Q: A lone tryptophan marks one end of a mostly helical site on this target, a HEPN domain-containing protein from Spirosomataceae.

The target sequence is MLIAVEGWNSAANRLYYASFYMVVALMAQEGIKISSHSGAKQMLGQHYVNTGRLDSWVSKVYGRLFNARQDGDYGDFEQFEAQEILPLLEQTEQFIAAVRQLLPE

The starting minibinder is SREELIVRRRLRRLDRAGKRILRRVRRQPGGSRLSPAERREIKTFVSAYLAIIRELIDVRREA

Predicted complex (target, then binder):
């Protein structure tokens, strides 16, 4: 629930989850079960990036979102403004556009 | 601010992208190469995606 959220930390986390759900949808059409966030990242690389079906920059964007969700290892966003979220949102939009082209027409 | 307007515009585009997918999945029950189970999963996860995008839009609408 984001109704009460005023900062962009939740937005970055939510952009990751939005992207994650699209990756899981993509894997569903391949019959690939996803049981963890790390598994989703691995399967995206293995089945789409390494095969050339998606460009490597797509994997980089997903990795950035993955790290932002974890609040852990590299430059976690404790809080950020619209200006800070905008580059990530632009990349998220590009990511979703790339994945959408691989989903049912 | 200008940055906020751009954020909202991009969120609306993300909303439209998911709606297009759902419309296509719902429209082709007999003509799709997807199994019924695959179709259900895609609908479920794209719907979860849309719920998130709508929440983000709502948060920024007040800004």
């Amino acid at each position: 629930m984001l109704i009460a959220v005023e900062g962009w930390n939740s937005a970055a986390n939510r952009l990751y989850y939005a992207s994650f759900y699209m990756v899981v949808a993509l894997m569903a059409q391949e019959g690939i079960k996803i049981s963890s966030h790390s598994g989703a990242k691995q399967m995206l690389g293995q089945h789409y990036v390494n095969t050339g079906r998606l460009d490597s920059w797509v994997s980089k964007v997903y990795g950035r979102l993955f790290n932002a969700r974890q609040d852990g290892d590299y430059g976690d966003f404790e809080q950020f403004e619209a200006q800070e979220i905008l580059p990530l949102l632009e990349q998220t939009e590009q990511f979703i556009a790339a994945v959408r082209q691989l989903l049912p027409e | 601010s200008r940055e906020e307007l751009i954020v909202r515009r991009r969120l609306r585009r993300l909303d439209r992208a998911g709606k297009r997918i759902l419309r296509r999945v719902r429209r082709q029950p007999g003509g799709s190469r997807l199994s019924p189970a695959e179709r259900r999963e895609i609908k479920t996860f794209v719907s979860a995606y849309l719920a998130i995008i709508r929440e983000l839009i709502d948060v920024r609408r007040e800004a």

How do they meet?

A: The binder's first helix runs along target L86, L89, E93 and I96. Its second crosses target Y21 and A18 and reaches that tryptophan, W8. All structures and outcomes here are computed, and none has been confirmed by experiment.

Q: What does swapping the binder's E to R at position 38 do?

A: The modelled interface improves, and this becomes the best design so far. On the second helix, E38 only grazes target A28, Q29 and G31, whereas R38 hydrogen-bonds to the Q29 backbone and rests against G31. Removing an acid near the carbonyls at a helix end may help, though the binder also shifts.

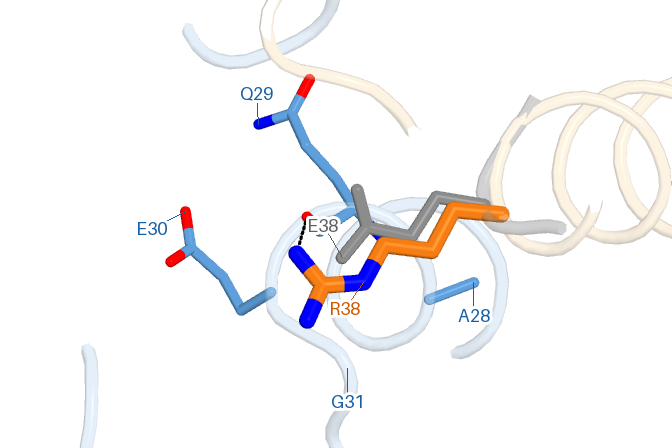
E to R at position 38 beside target A28, Q29 and G31, with the old side chain gray, the new one orange and target residues blue. In every panel, a dashed line is a polar contact in that particular model; only those that persist from model to model count as bonds in the text.

Q: How about R to S at position 10, F to A at 45 and R to F at 60?

A: This variant ranks better, and all three swaps carry forward. S10 trades salt bridges with target E90 and E93 for a hydrogen bond to E93. A45 keeps target V24 and A25 but releases Y21 and A28. F60 leaves target F80 for G7 and W8, a plausible home for an aromatic ring. No single swap can take the credit.

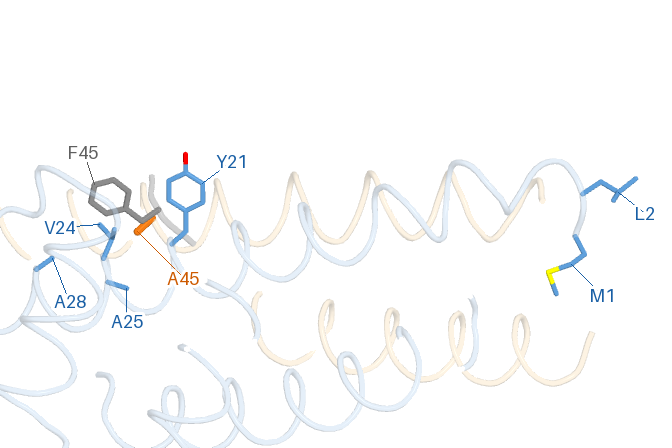
F to A at position 45, with target Y21, V24, A25 and A28.

Q: And V to A at position 7, I to T at 21 and A to H at 48?

A: The ranking hardly moves, so the best design so far stands. A7 keeps target W8 but loses L89. T21 replaces packing against target R100 and L103 with a hydrogen bond to R100, and H48 stays against target Y21. Losses and gains may cancel.

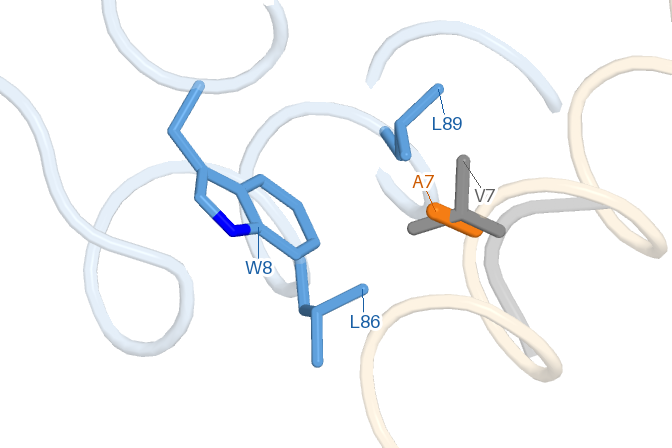
V to A at position 7, with target W8, L86 and L89.

Q: What happens with R to S at position 24?

A: The modelled interaction is about as strong, and the swap is not kept. Serine still touches target E105 but loses the salt bridge, while binder V25 and Q28 pick up target P104. That charge pair seems dispensable.

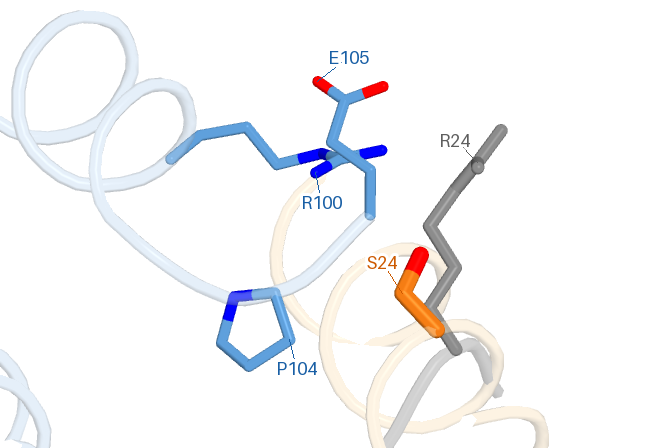
R to S at position 24, with target R100, P104 and E105.

Q: What about I to V at position 42?

A: It ranks much the same, so isoleucine stays. The shorter valine keeps target Q29 and exchanges P104 for A28, suggesting either branched side chain fits.

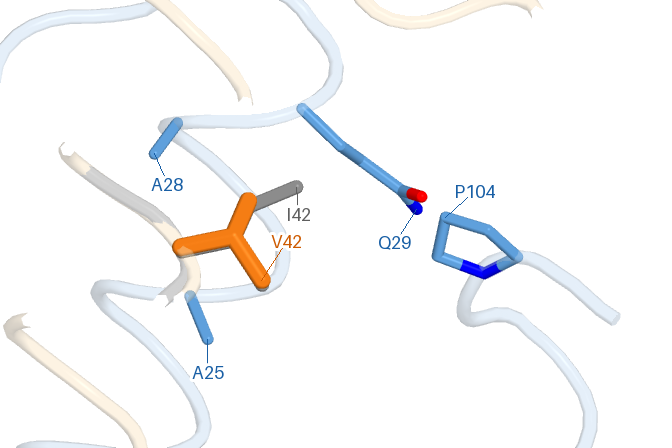
I to V at position 42, with target A28, Q29 and P104.

Q: Suppose A goes to Q at position 17, R to H at 38 and E to D at 41?

A: The predicted binding is essentially unchanged, and none is adopted. Q17 gains a hydrogen bond to target R100, perhaps offsetting losses elsewhere: H38 retains only target G31, and the shorter D41 loses the salt bridge to target K33.

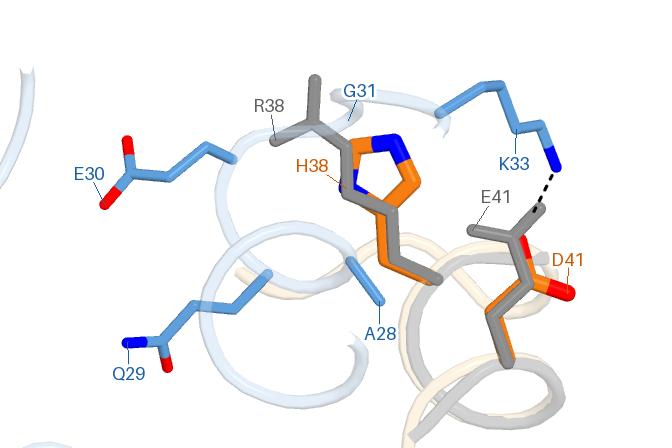
R to H at position 38 and E to D at 41, with target Q29, G31 and K33.

Q: What of L to R at position 11, I to L at 21 and A to V at 45?

A: The variant is a far poorer predicted binder and is dropped. Previously, binder L11 skimmed target L89, I21 met R100 and L103, and A45 met V24 and A25. Now the binder cannot be placed reliably, so contacts cannot identify the cause.

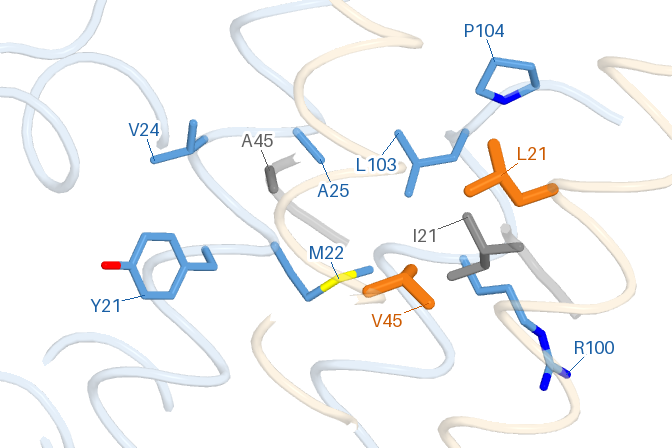
A to V at position 45 and I to L at 21, laid onto the earlier design's pose, with target V24, A25, R100 and L103.

Q: And L to R at position 14, A to E at 48 and I to K at 52?

A: The modelled interface deteriorates sharply, and the swaps are discarded. Binder L14 lay against target E93 and I96, A48 against Y21, and I52 against R14, Y17, A18 and Y21. The binder now sits differently, and none of the replacements holds a steady contact. Charges probably suit this largely nonpolar patch badly.

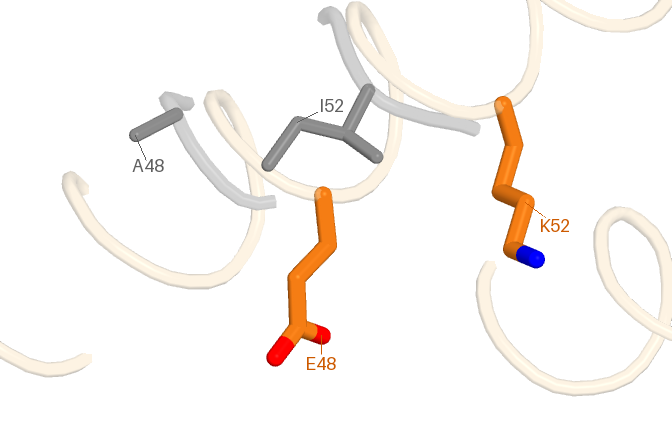
I to K at position 52 and A to E at 48, with the old binder laid onto the new pose and no target residue near enough to draw.

Q: How do I to K at position 42, V to S at 46 and E to R at 55 fare?

A: Together they are expected to hurt, and are left out. K42 moves from target Q29 and P104 to A25. S46, like valine, only brushes target M22 and A25, and R55 loses a faint contact with target R14, whose charge may repel it. The binder shifts, and its R38 loses the backbone hydrogen bond.

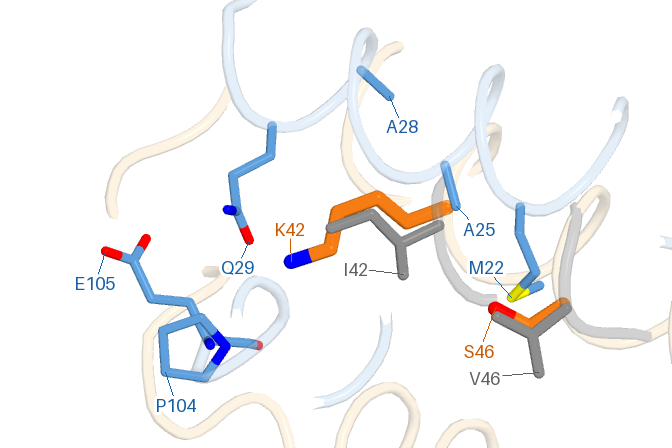
I to K at position 42 and V to S at 46, with target M22, A25, Q29 and P104.

Q: What does A to H at position 48 do alone?

A: It makes no real difference to the ranking, so alanine remains. Both lie against target Y21, suggesting room for a ring but no reward for it.

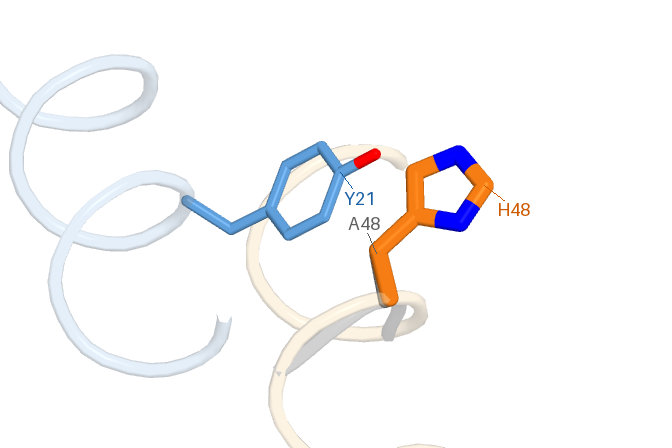
A to H at position 48, with target Y21.

Q: What about L to I at position 11, R to Q at 13 and A to K at 45?

A: The modelled interaction gets weaker, so these are set aside. I11 loses a marginal contact with target L89, and Q13 touches target E93 without the salt bridge. K45 adds target Y21 to V24 and A25, bringing charge to a nonpolar surface. Either electrostatic change could contribute.

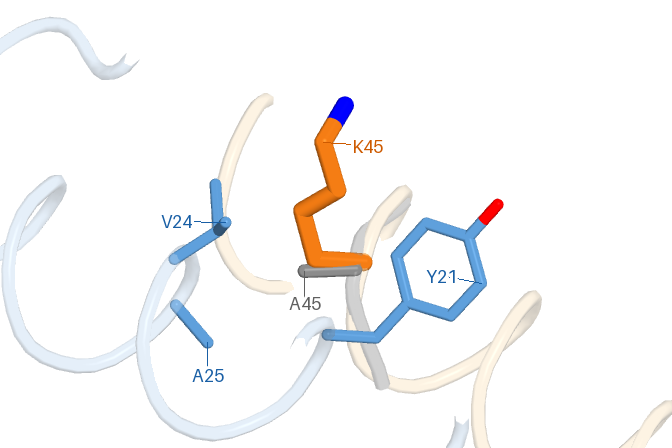
A to K at position 45, with target Y21, V24 and A25.

Q: And V to L at position 59?

A: The ranking holds level, and valine is retained. Leucine makes fuller contact with target G7, but binder F60 loses it, so the contact may simply change hands.

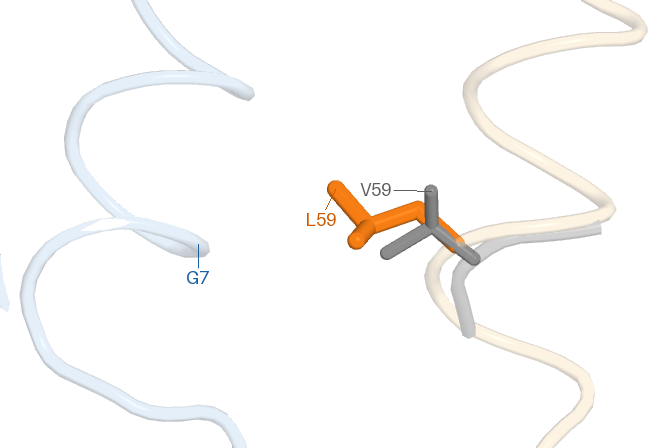
V to L at position 59, with target G7.

Q: What follows from S to D at position 10, E to Y at 41 and L to V at 56?

A: This variant ranks far worse and goes no further. The binder is displaced: position 10 moves from target L89 and E93 to Y21, position 41 from K33 to A82, I85 and L86, and position 56 from A11, R14 and L15 to A18, M22 and I96. Repulsion between binder D10 and target E93 is one possible trigger.

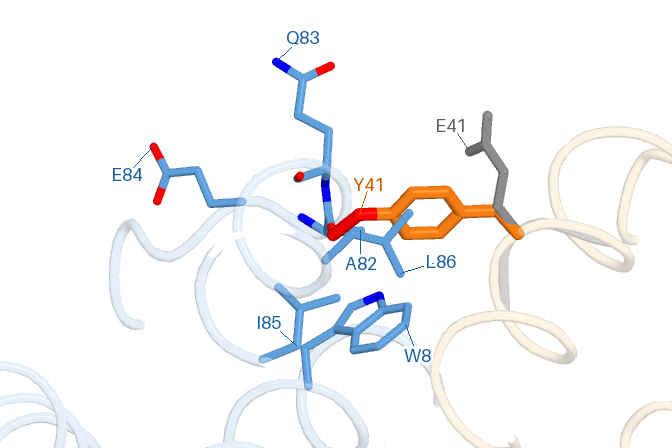
E to Y at position 41, with the old binder laid onto the new pose, near target A82, I85 and L86.

Q: How about L to A at position 56?

A: The modelled interface is neither better nor worse, and leucine stays. Alanine gives up target A11 and L15 and scarcely reaches R14. New contacts, including binder I21 with target M22, may compensate.

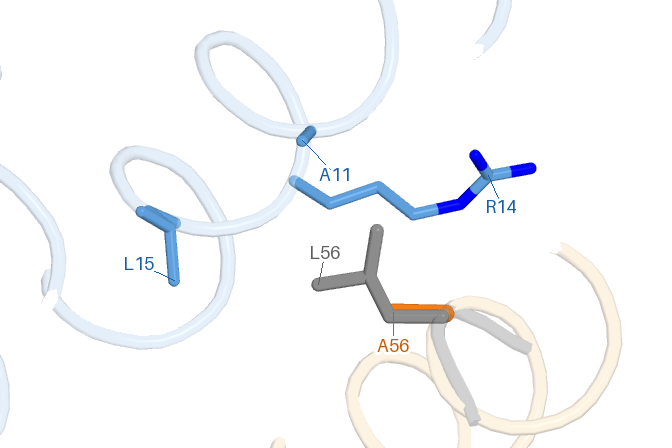
L to A at position 56, with target A11, R14 and L15.

Q: And V to Y at position 7, I to W at 21 and E to I at 41?

A: The result is a poorer predicted binder, and is not kept. Y7 adds target L86, while W21 keeps target L103 and exchanges R100 for M22, A25, L26 and V99. I41 trades the salt bridge with target K33 for contact with A28. The bulky rings may unsettle their surroundings, since binder E3 loses target A82 and binder L34 loses P104.

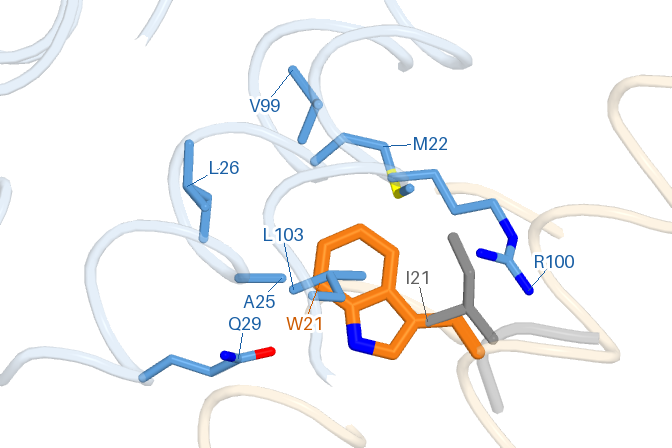
I to W at position 21, with target M22, A25, L26, V99 and L103.

Q: What does R to Q at position 38 do?

A: It ranks about level, so arginine remains. Glutamine hydrogen-bonds to the backbone of target A28 and Q29, suggesting that positive charge is not required here.

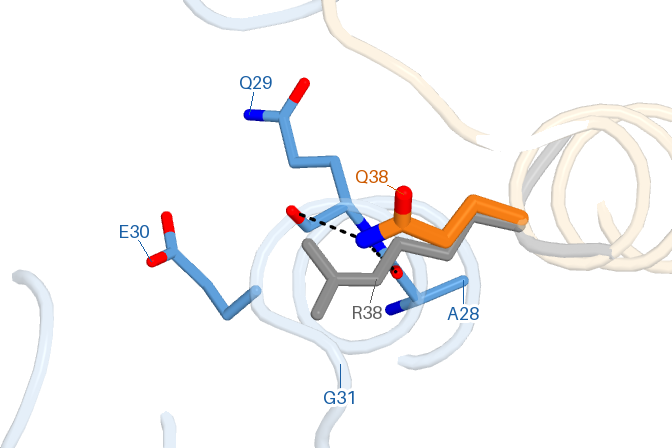
R to Q at position 38, with target A28, Q29 and G31.

Q: Which design is best overall?

A: The one carrying E to R at position 38, R to S at 10, F to A at 45 and R to F at 60. It ranks better than the start, and its interface is predicted with confidence.

Its sequence is SREELIVRRSLRRLDRAGKRILRRVRRQPGGSRLSPARRREIKTAVSAYLAIIRELIDVFREA

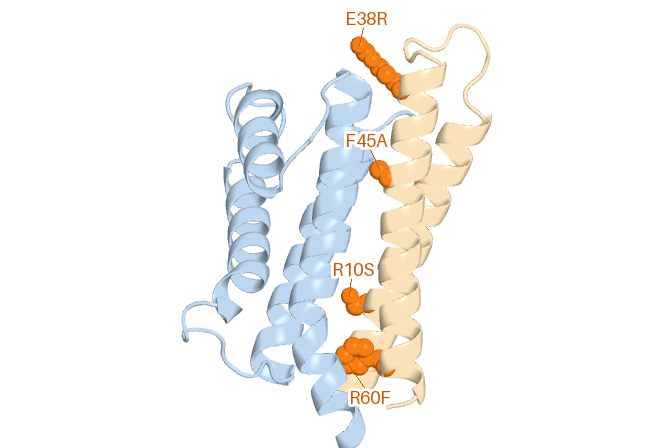
The final complex, with the target pale blue, the binder pale orange and side chains that differ from the start as orange spheres.

Q: What does this target want from a binder?

A: The predictions favor a largely nonpolar core, with binder L14, Y49 and I52 covering target I96, M22, A18 and Y21. At the edges they favor a neutral or positive polar residue at binder position 38, beside the target Q29 backbone, and partners for target E93 at positions 10 and 13. Serine at 10, alanine at 45 and phenylalanine at 60, against target W8, are favored as a set. Binder positions 24, 42, 48, 56 and 59 tolerate the single swaps tried.

The predictions argue against new charges at binder positions 14, 42, 45, 48 and 52, an acid at 10, and large rings at 7 and 21. Each of those warnings comes from combined swaps, so none is established alone.